Researcher: The target is a cytochrome c domain-containing protein from Hyphomonas, with this sequence: MTLRTLFTGISIATLLGVTMPLVTSAEPQASYGLDDHDKVVRKMTSPKSLYMLKCSGCHRVDGKGAPEAGIPPFPGFIAPLARNPDGRVYIAHVPGIVGSRLSNEQLADVLNYVIDEWAGEDASDTPRFTVEELAELRETPVTNIVEYRRDVVNQLIESGDPVADYPWP

The starting design is an 82-residue minibinder: MSKEFRMYLSHIKDLLKAFVSDIKKNGKVDYDMGEMILFKAKNKMKPEDYKELEDAIRSRKSPKKVIEVLKKNVEKLEEELQ

In silico complex, binder last:
Amino acid sequence: MTLRTLFTGISIATLLGVTMPLVTSAEPQASYGLDDHDKVVRKMTSPKSLYMLKCSGCHRVDGKGAPEAGIPPFPGFIAPLARNPDGRVYIAHVPGIVGSRLSNEQLADVLNYVIDEWAGEDASDTPRFTVEELAELRETPVTNIVEYRRDVVNQLIESGDPVADYPWP
Amino acid sequence: MSKEFRMYLSHIKDLLKAFVSDIKKNGKVDYDMGEMILFKAKNKMKPEDYKELEDAIRSRKSPKKVIEVLKKNVEKLEEELQ
């Protein structure tokens, strides 16, 4: 009855000394590699740099997009969209905004940069995005973004506003 | 080179050109933009070209020197994309 305890005690104690190097330094290091992008993004405050990082891959540096690929241009088109209340809800739900992992402060800054750069003379008539508004816009349910965009497009057409080409009008 | 990688390099080139214009307009280097470009270019450019760009930005070289390095890399990327 007592021989079992003596053998297990000795073997366990000896092997535990060997496991110190395993501690796990590798696991935190691997975890760190995945977080480096998020740390860089969270520190960014320049609206132009945020646009270049998060938006310009699709909308391009000059904001002209790729209309043939369904990426609308901003010049001539951003102001009517951003003045429309449903257009503002739509903007807050586009995949590039939803997937950006930007704070509401950073999102307001980048969206206002887009207005400042490409709304032209209409910038003064285009409401600024605020942190408070973005919080409300992002909480507004949009179950089908394609249908929501179509409804906004129809409103803009009815008001005589320019609408960027899109494969799914 | 794949079409997707070619498009990505073309985008990096456009970012470098935009950075040159920004420095010229403001007379100073925007280091947030510099770090964003280094992040996007990492492992996409030739290692020696990336290192030169990294050193110019992170060693706080003069705006004139940063522009020189940016333009040099624009030219190299233009040749690569031909």
């Amino acid at each position: 009855m007592t021989l079992r305890t003596l053998f297990t005690g000795i073997s366990i104690a000896t092997l535990l000394g060997v496991t110190m190097p395993l501690v796990t330094s590798a696991e935190p290091q691997a975890s760190y590699g995945l977080d480096d992008h998020d740390k860089v993004v969270r520190k960014m405050t320049s609206p132009k740099s945020l646009y270049m990082l998060k938006c310009s891959g699709c909308h391009r540096v000059d904001g002209k997009g790729a209309p043939e690929a369904g990426i609308p241009p901003f010049p001539g088109f951003i102001a009517p969209l951003a003045r429309n209340p449903d257009g503002r809800v739509y903007i807050a739900h586009v995949p590039g905004i939803v997937g950006s992992r930007l704070s509401n402060e950073q999102l307001a800054d980048v969206l206002n940069y887009v207005i400042d750069e490409w709304a032209g003379e209409d910038a003064s008539d285009t409401p600024r995005f605020t942190v408070e508004e973005l919080a409300e816009l992002r909480e507004t349910p949009v179950t089908n973004i394609v249908e929501y965009r179509r409804d906004v497009v129809n409103q803009l057409i009815e008001s005589g506003d320019p609408v960027a080409d899109y494969p799914w009008p | 080179m794949s079409k997707e990688f070619r498009m990505y390099l073309s985008h990096i080139k456009d970012l470098l050109k935009a950075f040159v214009s920004d420095i010229k307009k403001n007379g100073k280097v925007d280091y947030d933009m510099g770090e964003m470009i280094l992040f996007k270019a990492k492992n996409k450019m030739k290692p020696e070209d990336y290192k030169e760009l990294e050193d110019a930005i992170r060693s706080r070289k003069s705006p004139k020197k940063v522009i020189e390095v940016l333009k040099k890399n624009v030219e190299k990327l233009e040749e690569e994309l031909q």

Where does it sit?

Modeller: Its first two helices lie against a mostly helical patch running from target His37 to Val61, which includes a loop at Met44, Thr45 and Ser46. All structures and outcomes here are computed predictions, plausible but not confirmed by measurement.

Researcher: The first round makes Met33Ile and Phe39Tyr in the binder's second helix. Met33 touches target Lys48 and makes a backbone hydrogen bond to Ser49, while Phe39 rests against target His37 and Leu53. What happens?

Modeller: The pair is predicted to be tolerated, without gain, so the starting design remains the incumbent. Ile33 touches target Lys48, Ser49 and Met52, and Tyr39 keeps the old ring's partners. Similar chemistry probably does a similar job.

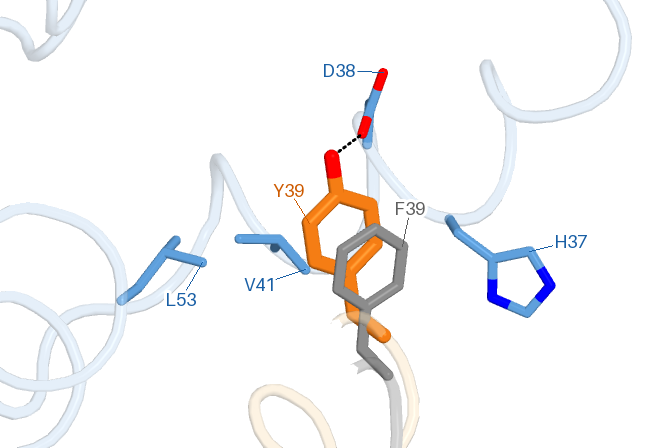
Phe39Tyr is shown with the old side chain gray, the new one orange, and target His37, Asp38, Val41 and Leu53 blue. Only one of the repeated predictions is pictured each time, with dashes for its possible hydrogen bonds; the description keeps to bonds found in a majority of the models.

Researcher: Binder Lys40 leans on target Leu53 and hydrogen-bonds to its backbone. What about Lys40Ile?

Modeller: The calculation is indifferent, and the incumbent stays. Isoleucine cannot make that side-chain bond, but its placement is too uncertain to say what might compensate.

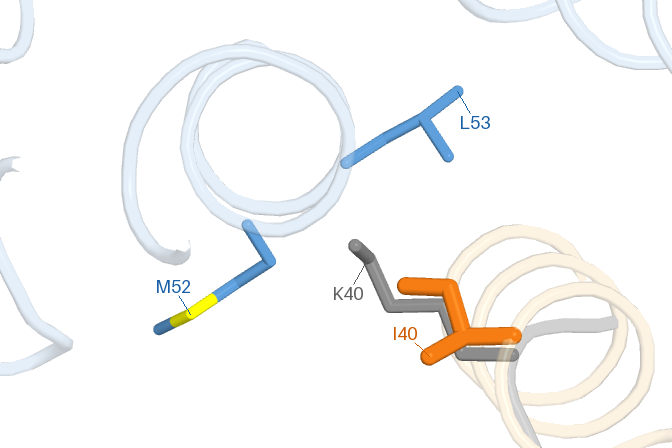
Lys40Ile appears beside target Met52 and Leu53.

Researcher: Next come His11Phe and Asp32Ser. His11, in the first helix, hydrogen-bonds to target Ser56 and also touches Gly57 and Arg60. Asp32, in the second, bonds to the backbone of target Thr45.

Modeller: They are disfavored and dropped. No reliable pose emerges, though phenylalanine cannot replace histidine's hydrogen bond, and serine may be too short to reach the loop.

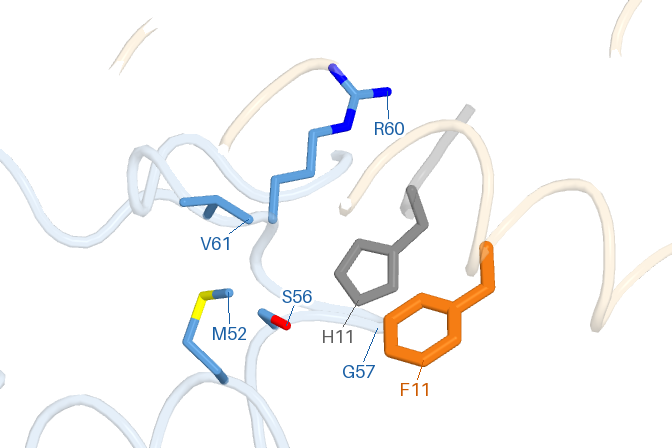
His11Phe is drawn with target Ser56, Gly57 and Arg60.

Researcher: And Leu15Phe, where the binder's first helix meets target Met52?

Modeller: The substitution is predicted to be damaging, so leucine stays. The ring may be too bulky, but the modelled geometry is too doubtful to show that.

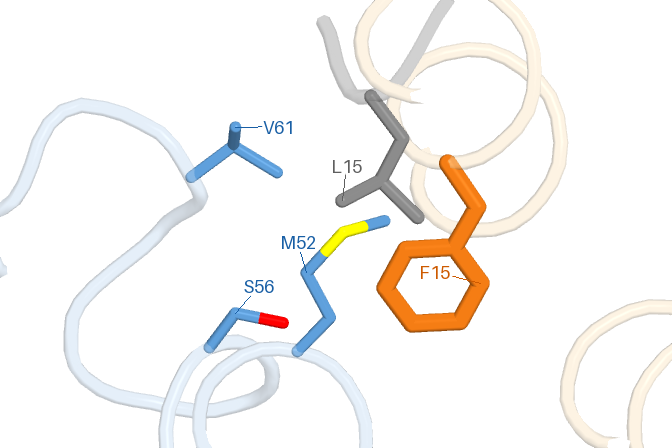
Leu15Phe is shown near target Met52, Ser56 and Val61.

Researcher: How about Asp30Gln, Met33Phe and Phe39Leu? Asp30, in a binder loop, hydrogen-bonds to target Ser46. Met33 still meets target Lys48 and Ser49, and Phe39 meets target His37 and Leu53.

Modeller: The calculation strongly favors this set, which becomes the incumbent. Gln30 only grazes target Ser46 and Ser49. Phe33 lies against target Lys48 and Met52, keeping the backbone bond to Ser49, and Leu39 contacts target His37 and Val40. A better hydrophobic fit may outweigh the lost hydrogen bond, though no single substitution can take the credit.

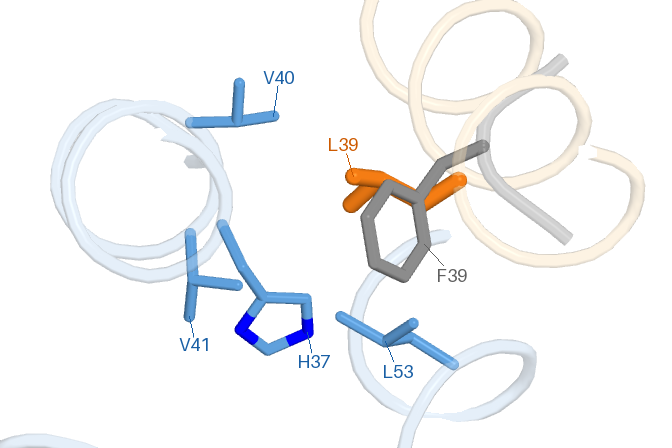
Phe39Leu appears with target His37, Val40, Val41 and Leu53.

Researcher: The next round combines Leu15Val, Phe33His and Lys40His. Leu15 touches target Met52, Phe33 covers target Lys48 and Met52, and Lys40 holds target Leu53.

Modeller: It is predicted to be severely damaging and is discarded. Val15 makes only glancing contact, while His40 touches target Leu53 and bonds to the Met52 backbone. His33 hydrogen-bonds to target Ser49 but loses phenylalanine's packing. Reduced nonpolar cover around target Met52 is a plausible cause.

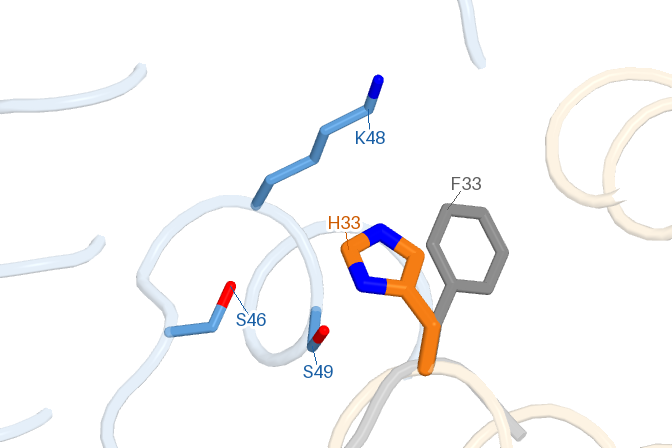
Phe33His is shown near target Ser46, Lys48 and Ser49, with the old binder overlaid on the new pose.

Researcher: What of Asp22Thr, Glu35Arg and Met36Gln? Asp22 forms a salt bridge with target Lys48, Glu35 skims target Val40, and Met36 sits against target Met52 and Leu53.

Modeller: These are strongly disfavored, leaving the incumbent in place. The new contacts cannot be trusted. Removing a charge partner and putting a polar amide against hydrophobic residues could both hurt, as could the arginine.

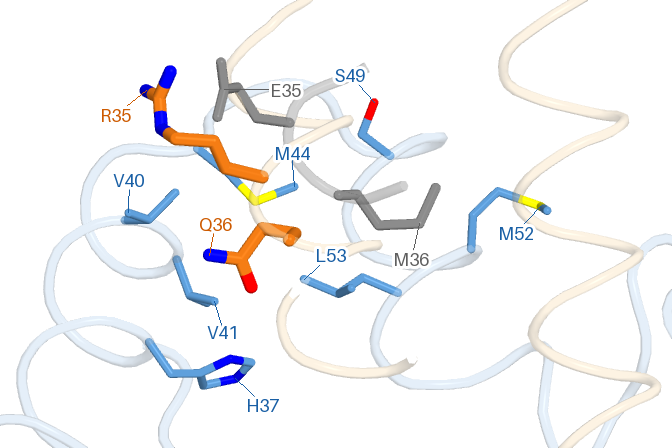
Met36Gln and Glu35Arg are drawn with target residues including Val40, Met44, Met52 and Leu53.

Researcher: Now take His11Asn and Asp32Glu. His11 bonds to target Ser56 and touches Gly57. Asp32 contacts target Met44 and Ser46 and bonds to the backbone at Thr45 and Ser46.

Modeller: The pair is predicted to be highly advantageous and is carried forward. Asn11 bonds to both the side chain and backbone of target Ser56, and Glu32 keeps the loop bonds while reaching target Ser49. Binder Leu15, Met36 and Leu39 gain contacts with target Val61, Met44 and Leu53 respectively, although Asp22 loses its packing against target Lys48, and Phe33 its bond to target Ser49. Together, the compact amide and longer acid may seat both helices better.

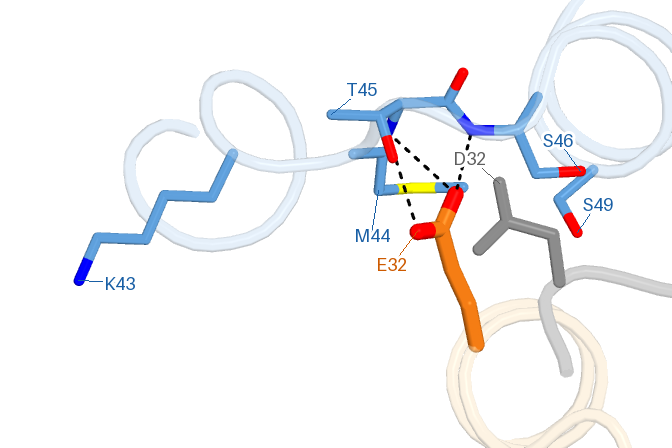
Asp32Glu appears beside target Met44, Thr45, Ser46 and Ser49.

Researcher: What follows from Glu32Gln with Lys42Val? Glu32 holds that target loop, while Lys42, in a binder loop, has no lasting target contact.

Modeller: The calculation strongly disfavors them, and neither is kept. Gln32 still bonds to the loop, but the binder shifts, separating position 32 from target Ser49 and Met36 from target Met44. Either the lost negative charge or an altered binder loop might be responsible.

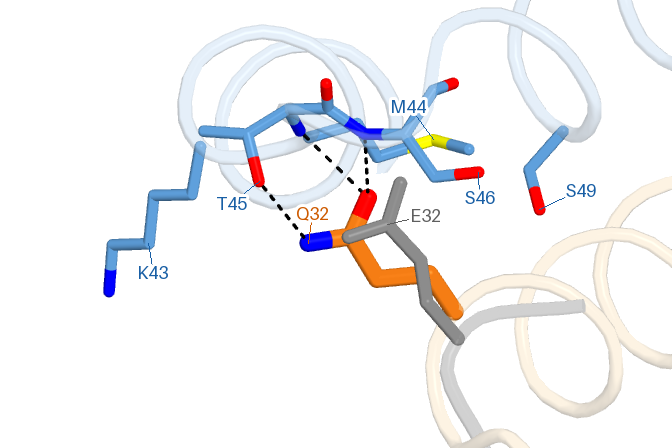
Glu32Gln is shown with target Met44, Thr45, Ser46 and Ser49.

Researcher: And Leu15Val alone? Leu15 now touches target Met52 and Val61.

Modeller: It is favored and joins the incumbent. Val15 retains only target Met52, and binder Lys40 gains a bond to that residue's backbone. A smaller side chain may let the helices settle, consistent with phenylalanine's poor showing. The earlier setback involving valine probably reflects its companion substitutions or the different background.

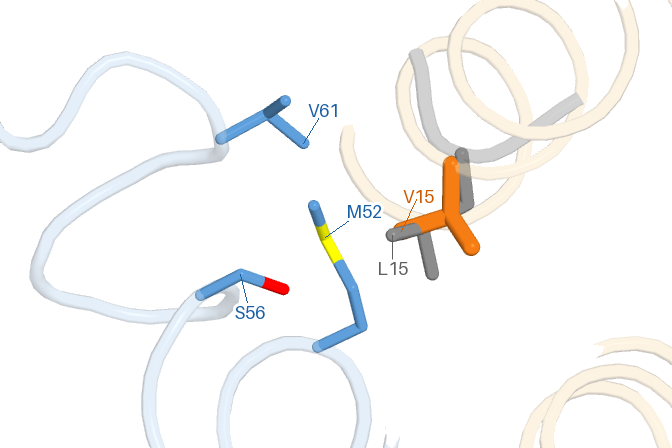
Leu15Val is drawn near target Met52, Ser56 and Val61.

Researcher: Ser21Arg, Glu54Ile and Lys71Glu fall in the binder's first, third and fourth helices. None of the old residues consistently touches the target. How do they fare?

Modeller: They are predicted to be very damaging, so the incumbent stands. The new residues make no steady contact either, yet the binder moves. Its Ser10 gains a bond to target Arg60, while Asn11 loses target Ser56 and Gly57. The effect appears indirect.

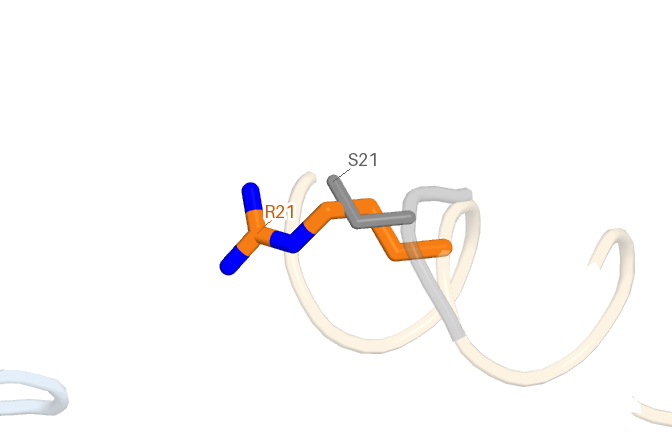
Ser21Arg is shown with no target residue close enough to draw.

Researcher: What about Gln82Ala, at the binder's C-terminus, also off the interface?

Modeller: It is tolerated in the prediction but not adopted. Alanine likewise stays clear of the target, probably leaving little to change.

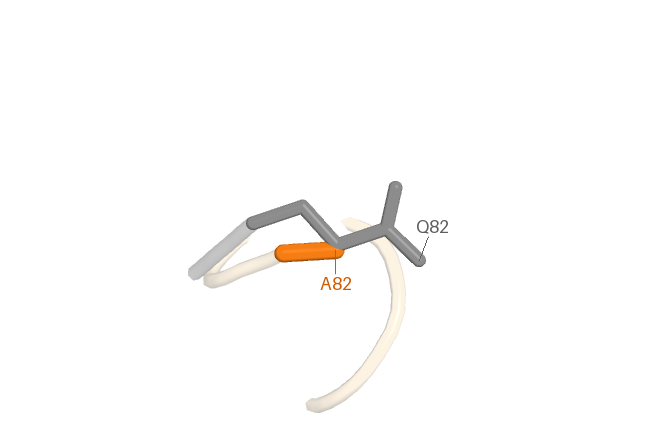
Gln82Ala appears without nearby target residues.

Researcher: And Glu54Ile by itself, at that third-helix position without a target partner?

Modeller: It is strongly disfavored and set aside. Ile54 stays off the interface, but the pose changes. Despite some new contacts, binder Asn11 loses target Gly57, and Glu32 loses target Met44 and the Thr45 backbone bond. Glutamate may support the binder's own fold, though the contacts do not establish why it matters.

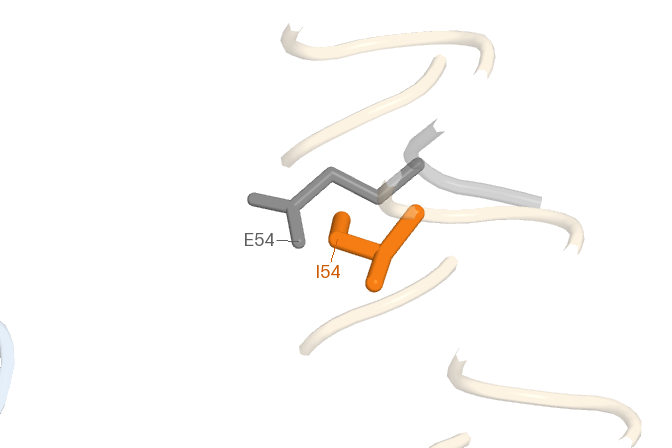
Glu54Ile is drawn with no target residue in range.

Researcher: Suppose Glu54Ile comes with Lys65Glu, in the fourth helix, where lysine also lacks a steady target contact.

Modeller: Heavy damage is again predicted, and the incumbent holds. Neither new residue engages the target, and the same contacts disappear as the binder shifts. The added acid evidently offers no rescue.

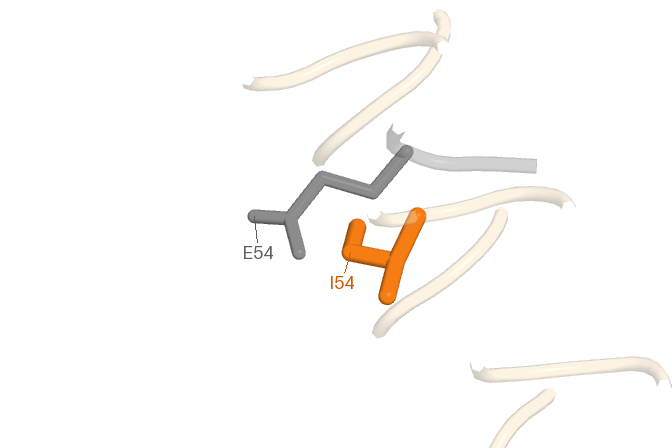
Glu54Ile is shown for this pairing, with no target residue nearby.

Researcher: Consider Asp14Glu, Glu32Thr and Leu39Val. Asp14 forms a salt bridge with target Arg60 and touches Val61, Glu32 grips the target loop, and Leu39 meets target His37, Val40 and Leu53.

Modeller: The calculation strongly disfavors the trio, which is dropped. Glu14 and Val39 keep the same partners in a shifted pose, but Thr32 merely brushes target Ser46 and Ser49. Losing the loop's hydrogen bonds is the likeliest cause, though it is not isolated.

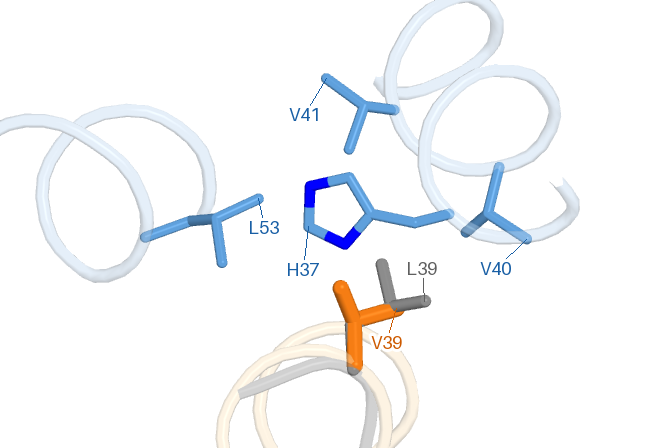
Leu39Val appears with target His37, Val40, Val41 and Leu53, the old binder overlaid on the new pose.

Researcher: What does Glu68Ser do? Glu68, in the binder's fourth helix, has no regular target partner.

Modeller: The substitution is predicted to be neutral, and the incumbent is unchanged. Serine finds no partner either.

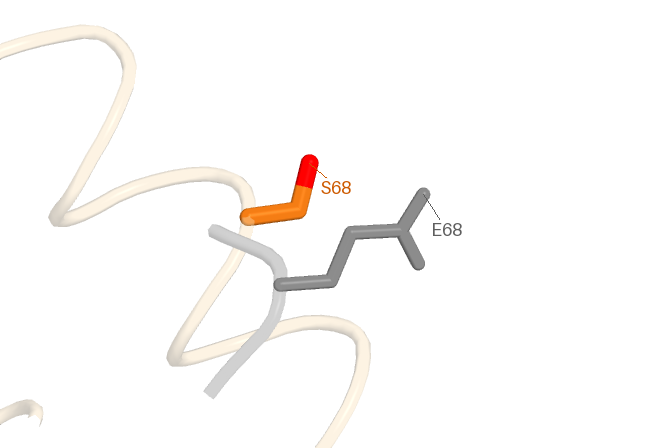
Glu68Ser is shown without neighboring target residues.

Researcher: Which design is best overall?

Modeller: The one carrying His11Asn, Leu15Val, Asp30Gln, Asp32Glu, Met33Phe and Phe39Leu. It is strongly favored over the start, and its interface is confidently predicted. Its sequence is: MSKEFRMYLSNIKDVLKAFVSDIKKNGKVQYEFGEMILLKAKNKMKPEDYKELEDAIRSRKSPKKVIEVLKKNVEKLEEELQ

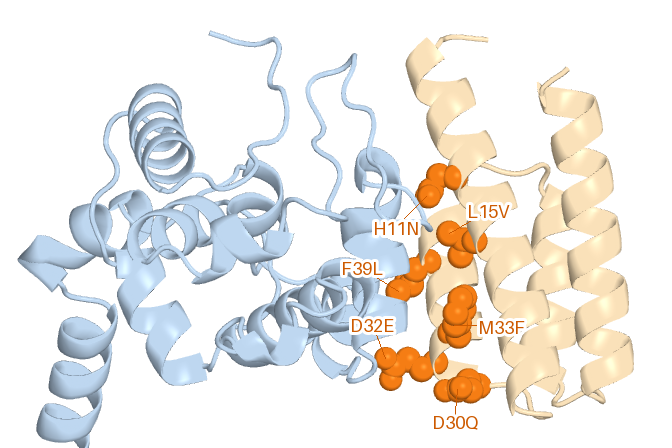
The final complex shows the target pale blue and the binder pale orange, with side chains that differ from the start as orange spheres.

Researcher: So what does this target want from a binder?

Modeller: The predictions favor a hydrophobic center with polar anchors around it. In the center, a small Val15 meets target Met52, an aromatic Phe33 lies along target Lys48, a flexible Met36 spans target Met44, Met52 and Leu53, and an aliphatic Leu39 covers target His37, Val40 and Leu53.

Around it, they favor an amide at binder position 11 for target Ser56 and a long acid at 32 for the backbone of target Thr45 and Ser46. Binder Asp14 and Asp22 pair with target Arg60 and Lys48, while binder Lys40 seems replaceable. Most of these preferences come from grouped substitutions, so individual contributions remain uncertain.

The predictions argue against a bulky ring at binder position 15 and, more tentatively, against polar residues at 33 or 36 and neutral ones at 32. They also favor keeping binder Glu54 over isoleucine, since even a position away from the target can unsettle the modelled interface.